An antibody Fv against 5-carboxymethyl-2-hydroxymuconate delta-isomerase

A loop proline, its ring offering a small nonpolar surface, marked this site on 5-carboxymethyl-2-hydroxymuconate delta-isomerase from Rhodobacterales. The site also took in a second, charged loop and neighbouring helices. All structures and outcomes here were computed, and no affinity was measured.

Target sequence: MPHFIVEYSADVTTHHDMKNLCQALFDSAKESGAFPDTNAIKVRATPATHWVLGHGDSGFVHVTIRLLAGRDSATQALVTQTALKTLKAHLPLVGSLSVDIKDINPATYAKHTR

Starting Fv: VH: DVQLQESGPGLVKPSQSLSLTCSVTGYSISNITFWNWIRQFPGNKLEWMGYIFTDFPPSYNPSLKNRVSITRDTSKNQFFLKLNSVTAEDTARYYCTRRAGMLQYWGQGTLVTVSA VL: DIVMTQSQKFMSTSVGDRVSITCKASQNIYSNLAWYQQKPGQSPKLLIYSASYRFTGVPDRFTGSGSGTDFTLTINNMKSEDLADYFCQQASKAPYTFGAGTKLELK

Structure prediction before any mutation:
Amino acid sequence: MPHFIVEYSADVTTHHDMKNLCQALFDSAKESGAFPDTNAIKVRATPATHWVLGHGDSGFVHVTIRLLAGRDSATQALVTQTALKTLKAHLPLVGSLSVDIKDINPATYAKHTR
Amino acid sequence: DVQLQESGPGLVKPSQSLSLTCSVTGYSISNITFWNWIRQFPGNKLEWMGYIFTDFPPSYNPSLKNRVSITRDTSKNQFFLKLNSVTAEDTARYYCTRRAGMLQYWGQGTLVTVSA
Amino acid sequence: DIVMTQSQKFMSTSVGDRVSITCKASQNIYSNLAWYQQKPGQSPKLLIYSASYRFTGVPDRFTGSGSGTDFTLTINNMKSEDLADYFCQQASKAPYTFGAGTKLELK
């Protein structure tokens, strides 16, 4: 049940379309082959209204990918590298781009889909 | 549209090196995916040999005892298998594959015989 | 290495039958299991990935089930074109090991 949680400094929207980025992240995740149920992919973006960066003023975008545990590190690297490539293509003016995976414990995960 | 085609010598002498090429068409090998070599022995046993993935170091099956290397040439859209110090036990059909997450796409395979 | 065991090397069957092929992993692989079909003179073809998902173009009569260590490929309403070798492969941890295969034969 992958959740792509995009957090960004609010200044990113000055030159970048975050709705289009969300669609691109969804499409690239679907095409990666890493998610057996592509209908379960969810992407959302939320601005940070306050931020401090260690080097400059070009902003940041960070994607946390929450997915069920069980994939090896090679498959996780496929997922993060795919997302990072999408960020680089859509966010050329953003100075800091990063992607991380945080596993969901299957034993405690609950879901309902209508 | 995506095709993988193995090529190389069908006969290799013992103690020499086996070298194979996988030519990829309809898809760039610079894309983020796993480029594997898999072999099938007489009697149908399948063995994953290794992959190359992005700029990461290649991953190899430990059973090959450091005899294997996998490399690529993005300008030719090709990746390669080299297997050193071959013996008759390396006689097999060699496949190149693309693994996209859990999805696996196979070449046609090429038979390599190791014989004096 | 994770050992993948297909305990039946050969299975005799008839057209129209329901056939179940088993695969057991030596440790938990979650749902990281693929099934392949191989006909004589052909490369393996992906049938099932992630234990239970049919690859594009695979008929509905093929179903995969199981998780953890015990996995099953089921063919409902067996057809003559389904006579082939069937292999499982784990994708949980390198080296990505295969079962020894199960050959379906006519009775």
């Amino acid at each position: 049940m992958p959740h792509f949680i995009v957090e960004y400094s609010a200044d990113v929207t000055t030159h970048h379309d975050m709705k289009n980025l969300c669609q691109a992240l969804f499409d690239s995740a679907k095409e990666s082959g890493a998610f057996p149920d592509t209908n379960a992919i969810k992407v959302r973006a939320t601005p940070a209204t306050h931020w401090v960066l260690g080097h400059g003023d070009s902003g940041f975008v960070h994607v946390t990918i929450r997915l069920l545990a069980g994939r090896d590190s090679a498959t996780q690297a496929l997922v993060t590298q795919t997302a990072l490539k999408t960020l680089k293509a859509h966010l050329p003016l953003v100075g800091s781009l990063s992607v991380d995976i945080k596993d969901i414990n299957p034993a405690t995960y609950a879901k309902h889909t209508r | 549209d995506v095709q993988l085609q193995e090529s190389g010598p069908g006969l290799v002498k013992p103690s020499q090196s086996l070298s194979l090429t996988c030519s990829v068409t309809g898809y760039s090998i610079s894309n983020i995916t796993f480029w594997n070599w898999i072999r099938q022995f007489p009697g149908n046993k399948l063995e994953w040999m290794g992959y190359i993935f992005t700029d990461f170091p290649p991953s190899y099956n430990p059973s090959l005892k450091n005899r294997v290397s996998i490399t690529r040439d993005t300008s030719k859209n090709q990746f390669f298998l080299k297997l050193n110090s071959v013996t008759a036990e390396d006689t097999a059909r060699y496949y190149c594959t693309r693994r996209a997450g859990m999805l696996q796409y196979w070449g046609q395979g090429t038979l390599v015989t190791v014989s004096a | 290495d994770i050992v993948m065991t297909q305990s039946q090397k050969f299975m005799s069957t008839s057209v129209g039958d329901r056939v179940s092929i088993t695969c057991k992993a030596s440790q938990n692989i979650y749902s990281n299991l693929a099934w392949y079909q191989q006909k004589p003179g052909q490369s393996p073809k992906l049938l099932i990935y992630s234990a239970s998902y049919r690859f594009t173009g695979v008929p509905d009569r093929f179903t995969g089930s199981g998780s953890g260590t015990d996995f099953t490929l089921t063919i409902n309403n067996m057809k003559s074109e389904d006579l082939a070798d069937y292999f499982c492969q784990q994708a949980s941890k390198a080296p990505y090991t295969f079962g020894a295969g199960t050959k379906l034969e006519l009775k």

HC and LC denote the binder's heavy and light chains, each numbered sequentially. At the start, the HC lay against the target helix spanning Ala74 to Lys85 and touched target Ser32 and Gly33, while the LC met target Pro36, Asp37, Gly70 and Asp72. Each design added one mutation to the running best and was compared with it, and only improvements were carried forward.

Design 1. The bottom line on HC p.Ile32Gln was much poorer predicted binding. In CDR-H1, the isoleucine had rested against target Gln81 and Lys85, whose side chains have nonpolar stems. A polar amide may have suited that surface less well, but the variant could not be placed reliably, so its contacts remained unknown.

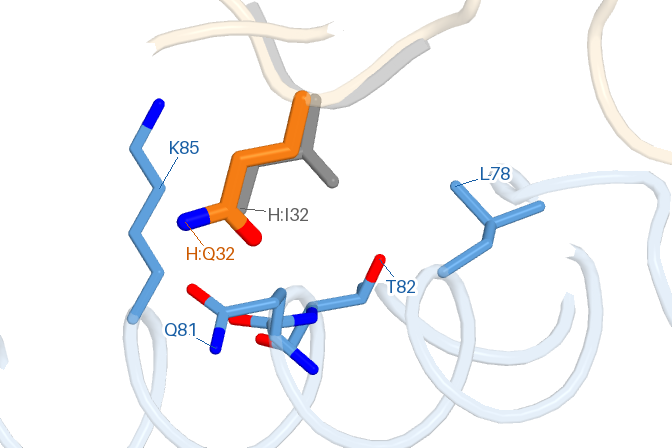
HC p.Ile32Gln, laid onto the earlier design's pose near target Gln81 and Lys85, with the old side chain gray, the new one orange and target residues blue. Here and below, any dashes link polar atoms that lie close in one sampled model; the text goes by what most predictions agree on, which may be fewer bonds.

Design 2. For LC p.Tyr53Arg, the model indicated impaired binding. Both side chains at this CDR-L2 position contacted target Pro36 and Asp37, but arginine gained no salt bridge to the aspartate. Elsewhere, HC Gly101 lost its backbone hydrogen bond to target Ser32, and HC Leu103 left target Gly33. A flat ring probably made a better seat for the proline.

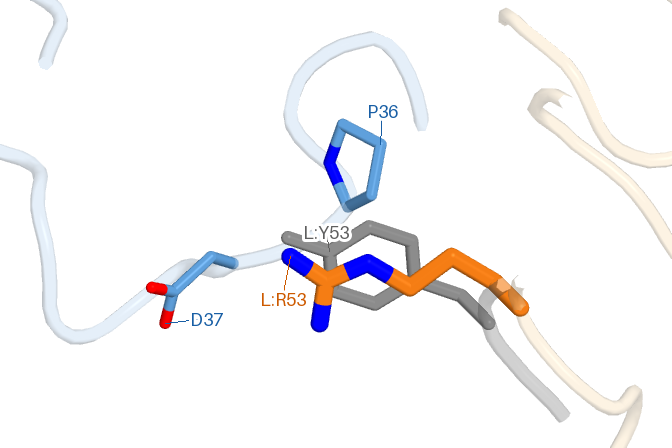
LC p.Tyr53Arg beside target Pro36 and Asp37.

Design 3. With HC p.Met102Asp, the binder was expected to bind better, and this became the running best. The CDR-H3 residue kept its backbone-to-backbone hydrogen bond with target Gly33, so the immediate contacts did not explain the gain. Later models showed HC Asp102 in a salt bridge with target Arg71, suggesting that a complementary charge was responsible.

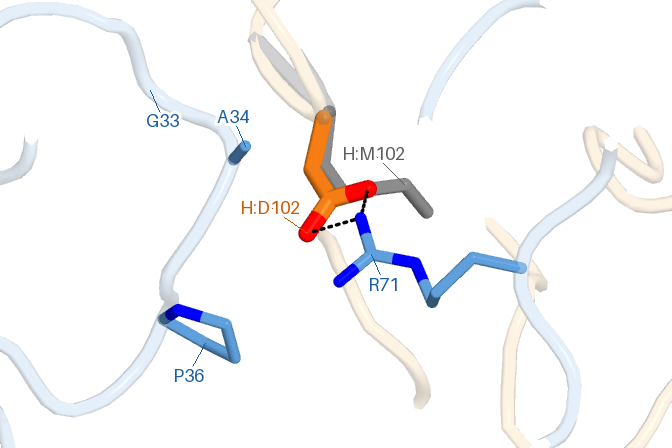
HC p.Met102Asp with target Gly33, Pro36 and Arg71.

Design 4. Edited by HC p.Arg99His, the binder was predicted to bind far less strongly. The CDR-H3 arginine had only grazed target Ala74 and Thr75, and histidine made no lasting contact. HC Phe53 lost target Gln81, while LC Ser92 gained hydrogen bonds to the backbone of target Gly70 and Asp72. These shifts hardly explained so large a loss; arginine may have supported the loop or offset nearby negative charge.

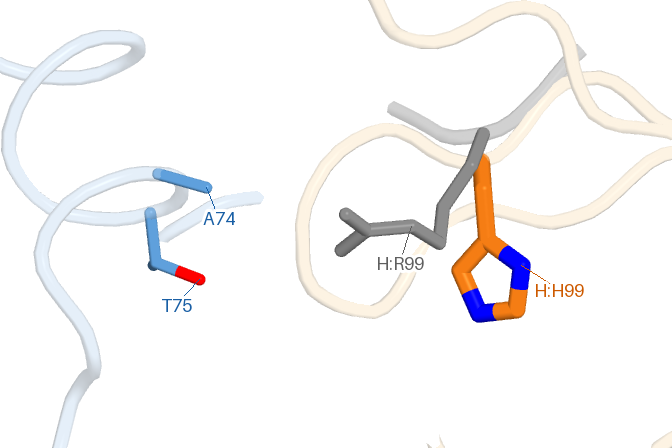
HC p.Arg99His near target Ala74 and Thr75.

Design 5. The verdict on HC p.Thr54Leu was improved predicted binding, and the mutation joined the running best. Threonine in CDR-H2 had made no consistent contact, whereas leucine reached target Gln81, although HC Phe53 lost its own contact there. The longer, nonpolar side chain presumably covered more of the helix surface.

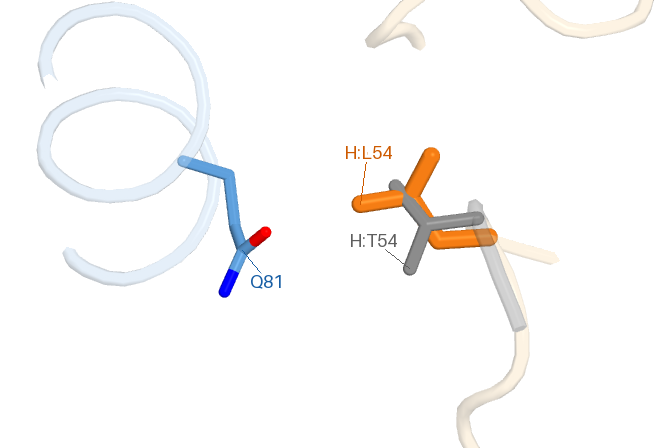
HC p.Thr54Leu beside target Gln81.

Design 6. Modelling of LC p.Tyr49Ser pointed to severely impaired binding. This framework tyrosine had lain against target Pro36, which serine no longer held. LC Ser50 also lost the proline, and both the HC Gly101 hydrogen bond to target Ser32 and the HC Asp102 salt bridge to target Arg71 disappeared. The ring therefore seemed to brace a wider part of the interface.

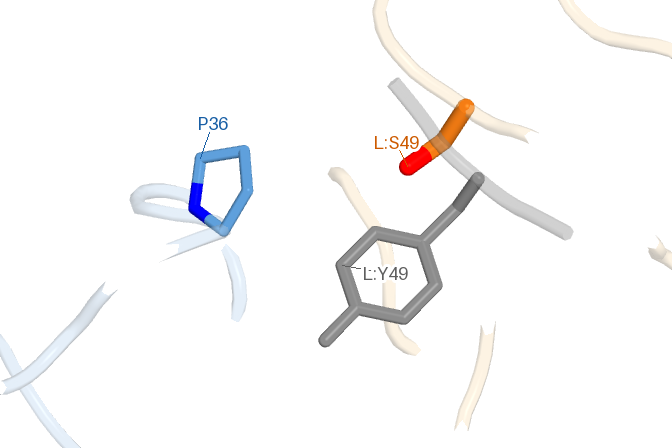
LC p.Tyr49Ser near target Pro36.

Design 7. Once HC p.Ala100Gln was made, the binder was expected to bind better, giving a new running best. Alanine in CDR-H3 had merely brushed target Ser32, Gly33 and Ala34. Glutamine settled against target Ser32 and hydrogen-bonded to its backbone, a plausible benefit of a polar group on a flexible arm. HC Phe53 regained target Gln81, while HC Leu103 lost target Gly33.

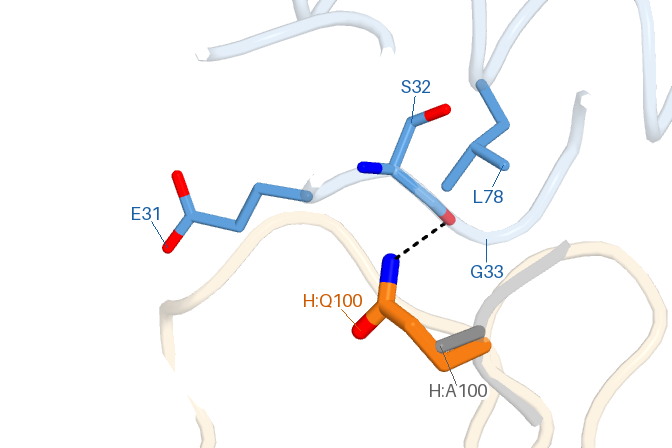
HC p.Ala100Gln with target Glu31, Ser32 and Gly33.

Design 8. Carrying LC p.Tyr96His, the binder was predicted to bind less strongly. Histidine preserved this CDR-L3 position's hydrogen bond to target Asp72, but HC Tyr51 lost contact with target Ala74. The bond alone was apparently insufficient, and the larger tyrosine may also have helped to position its neighbours.

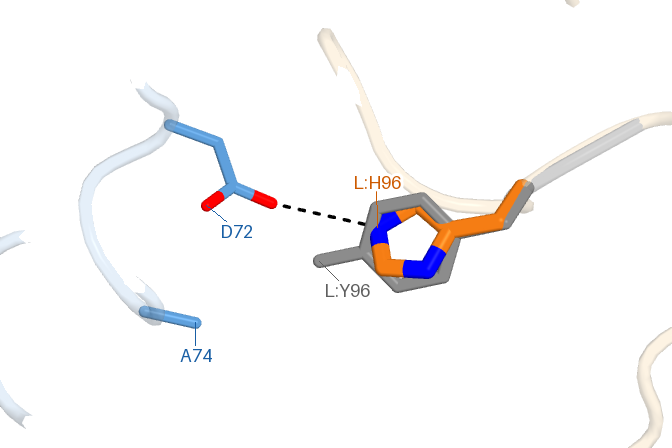
LC p.Tyr96His near target Asp72 and Ala74.

Design 9. The upshot of LC p.Tyr30Phe was essentially unaffected predicted binding, so the running best stood. Either ring in CDR-L1 lay against target Ala69 and Gly70, which suggested that the hydroxyl added little.

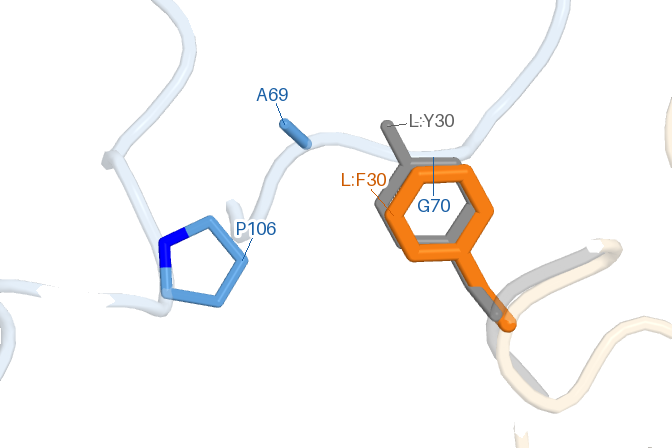
LC p.Tyr30Phe beside target Ala69 and Gly70.

Design 10. For LC p.Ala94Pro, the model returned practically unaltered binding. Alanine and proline alike only skimmed target Asp72, and this part of CDR-L3 seemed to tolerate a more constrained backbone.

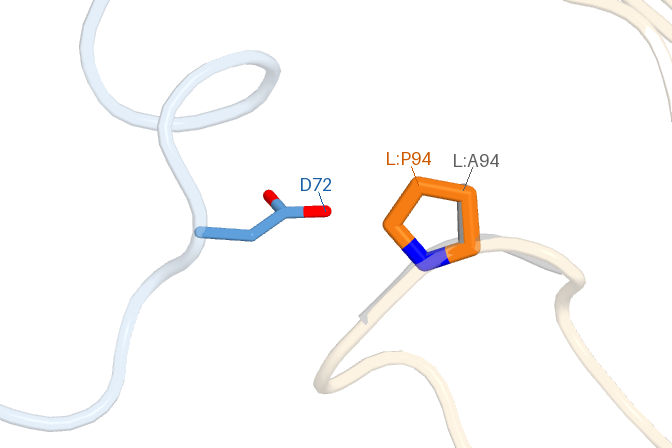
LC p.Ala94Pro near target Asp72.

Design 11. With HC p.Gln100Tyr, the binder was expected to bind much worse. Tyrosine contacted target Glu31 and Ser32, but its hydrogen bond went to the backbone of Glu31 instead of Ser32. LC Tyr30 also reached target Pro106, and LC Ser92 bonded to the backbone of target Gly70 and Asp72. These added contacts did not explain the loss; the rigid ring may have shifted the binder where glutamine had fitted.

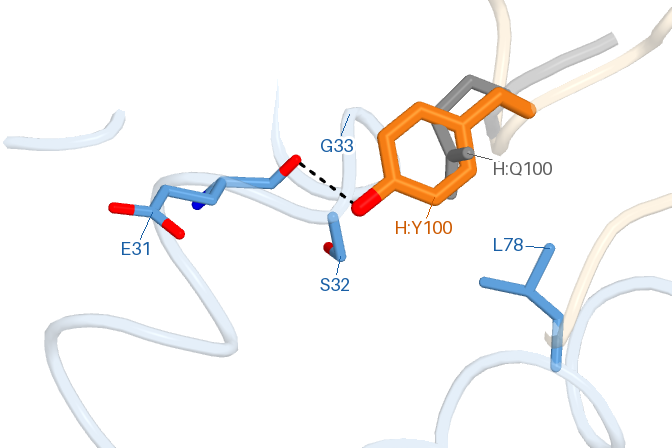
HC p.Gln100Tyr with target Glu31 and Ser32.

Design 12. After LC p.Ser92Asn, the binder was predicted to bind about as strongly as before. Both small polar residues in CDR-L3 stayed at the fringe of target Gly70 and Asp72, and the amide found no new partner.

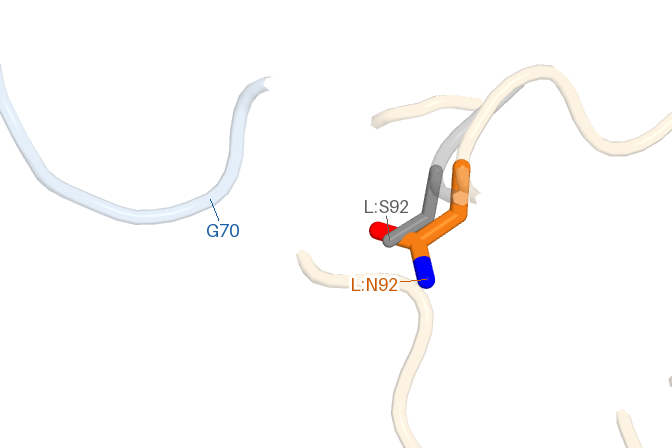
LC p.Ser92Asn near target Gly70.

Design 13. The net result of LC p.Ala94Val was little change in predicted binding. Like alanine and proline, valine scarcely met target Asp72, consistent with a CDR-L3 side chain that contributed little to the interface.

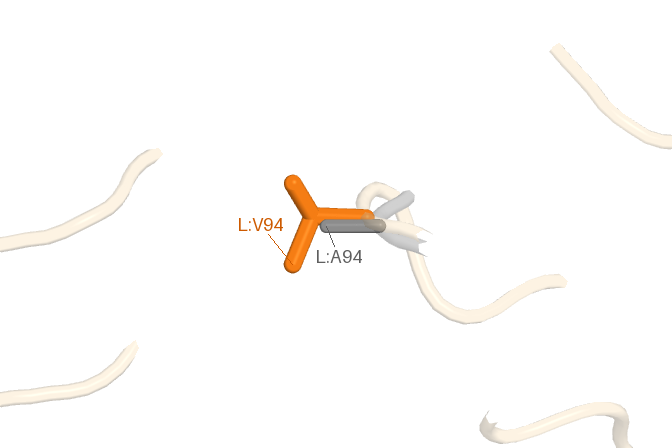
LC p.Ala94Val, with no target residue close enough to be drawn.

Design 14. The model output for HC p.Gly101Asp was greatly impaired binding. The CDR-H3 glycine had formed a backbone-to-backbone hydrogen bond with target Ser32, whereas aspartate only grazed target Gly33. Its neighbour HC Asp102 lost both the hydrogen bond to target Gly33 and the salt bridge to target Arg71. A side chain here probably prevented the two backbones from approaching closely.

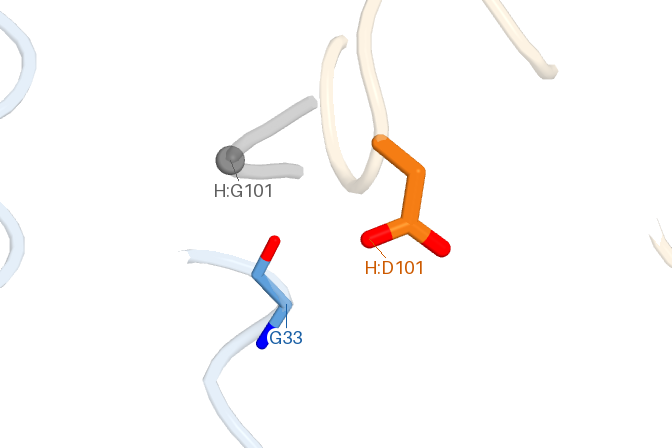
HC p.Gly101Asp near target Gly33, with the old binder laid onto the new pose.

Design 15. When HC p.Gly101Ser was made, the binder was expected to bind far worse. Serine bonded to the backbone of target Gly33, but the bond to target Ser32 vanished, along with the same two HC Asp102 interactions. Since even a small neutral residue did this, the likely requirement was glycine's lack of bulk or its backbone freedom.

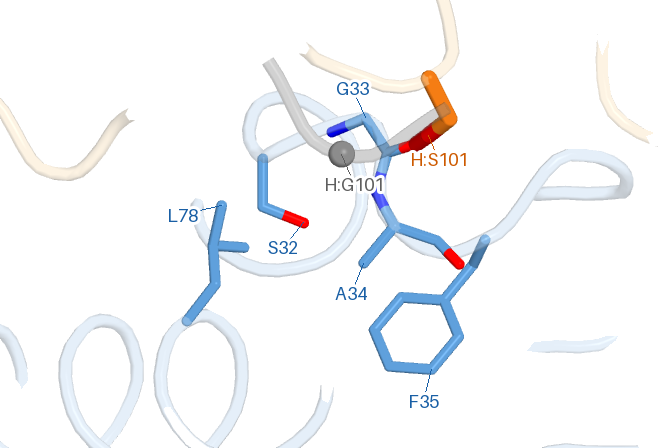
HC p.Gly101Ser with target Ser32, Gly33 and Ala34.

Design 16. Bearing LC p.Ala91Val, the binder was predicted to bind roughly as strongly. Both residues at this CDR-L3 position made only marginal contact with target Asp72, so the extra methyl groups apparently found room but nothing useful to cover.

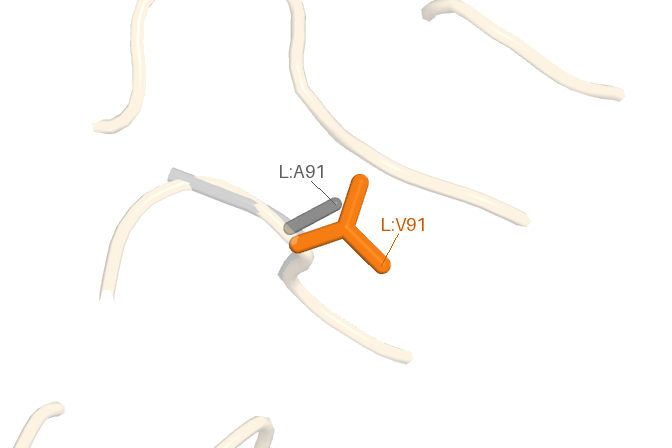
LC p.Ala91Val, with no target residue near enough to be shown.

Design 17. The bottom line on HC p.Phe34Val was poorer predicted binding. The CDR-H1 phenylalanine had covered target Ala74 and Leu78, while valine only just reached Ala74. HC Arg99 gained a salt bridge to target Asp72, LC Tyr30 contacted target Pro106, and LC Ser92 bonded to the backbone of target Gly70. These seemingly could not offset the lost hydrophobic packing.

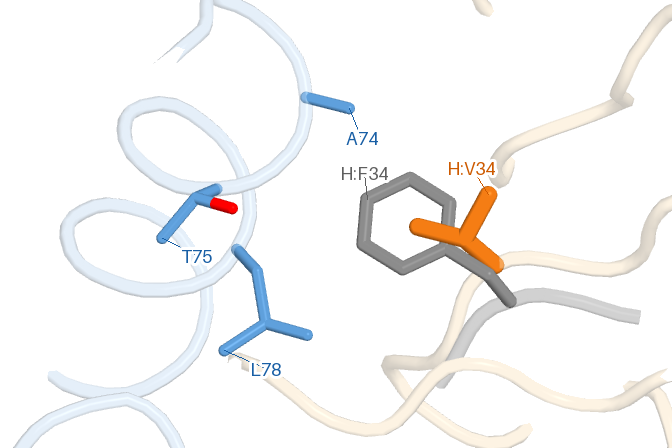
HC p.Phe34Val beside target Ala74 and Leu78.

The overall best was design 7, which combined HC p.Thr54Leu, p.Ala100Gln and p.Met102Asp with an unchanged LC. It was predicted to bind far better than the starting Fv, and its interface was modelled with confidence.

Final Fv: VH: DVQLQESGPGLVKPSQSLSLTCSVTGYSISNITFWNWIRQFPGNKLEWMGYIFLDFPPSYNPSLKNRVSITRDTSKNQFFLKLNSVTAEDTARYYCTRRQGDLQYWGQGTLVTVSA VL: DIVMTQSQKFMSTSVGDRVSITCKASQNIYSNLAWYQQKPGQSPKLLIYSASYRFTGVPDRFTGSGSGTDFTLTINNMKSEDLADYFCQQASKAPYTFGAGTKLELK

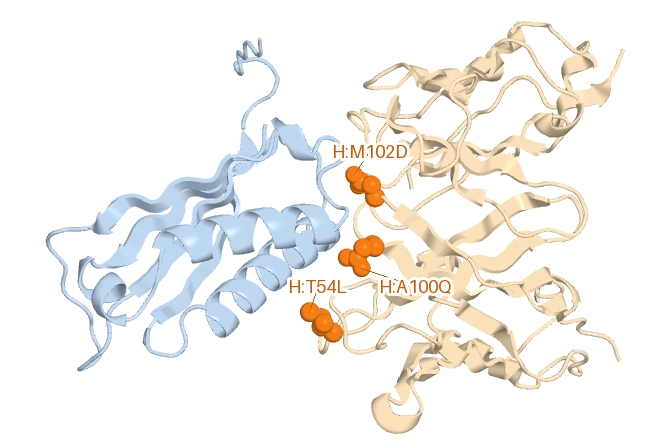
The whole final complex, with the target pale blue, the binder pale orange and the side chains that differ from the start as orange spheres.

Against the target helix bearing Ala74, Leu78, Gln81 and Lys85, the predictions favored substantial nonpolar side chains: HC Ile32, Phe34 and Leu54, alongside the untested HC Tyr51 and Phe53. Around target Pro36 they favored the rings of LC Tyr49 and Tyr53, and at target Asp72, LC Tyr96 over histidine. Along target Ser32 and Gly33 they favored close backbone pairing, with a flexible hydrogen-bonding residue at HC 100, glycine at HC 101 and an acid at HC 102 to meet target Arg71.

The predictions disfavored shrinking the contacting aromatics, making HC 32 polar, placing a bulky ring at HC 100, adding a side chain at HC 101, or exchanging HC Arg99 for histidine. Either ring tried served at LC 30, and modest substitutions at LC 91, 92 and 94 made little predicted difference.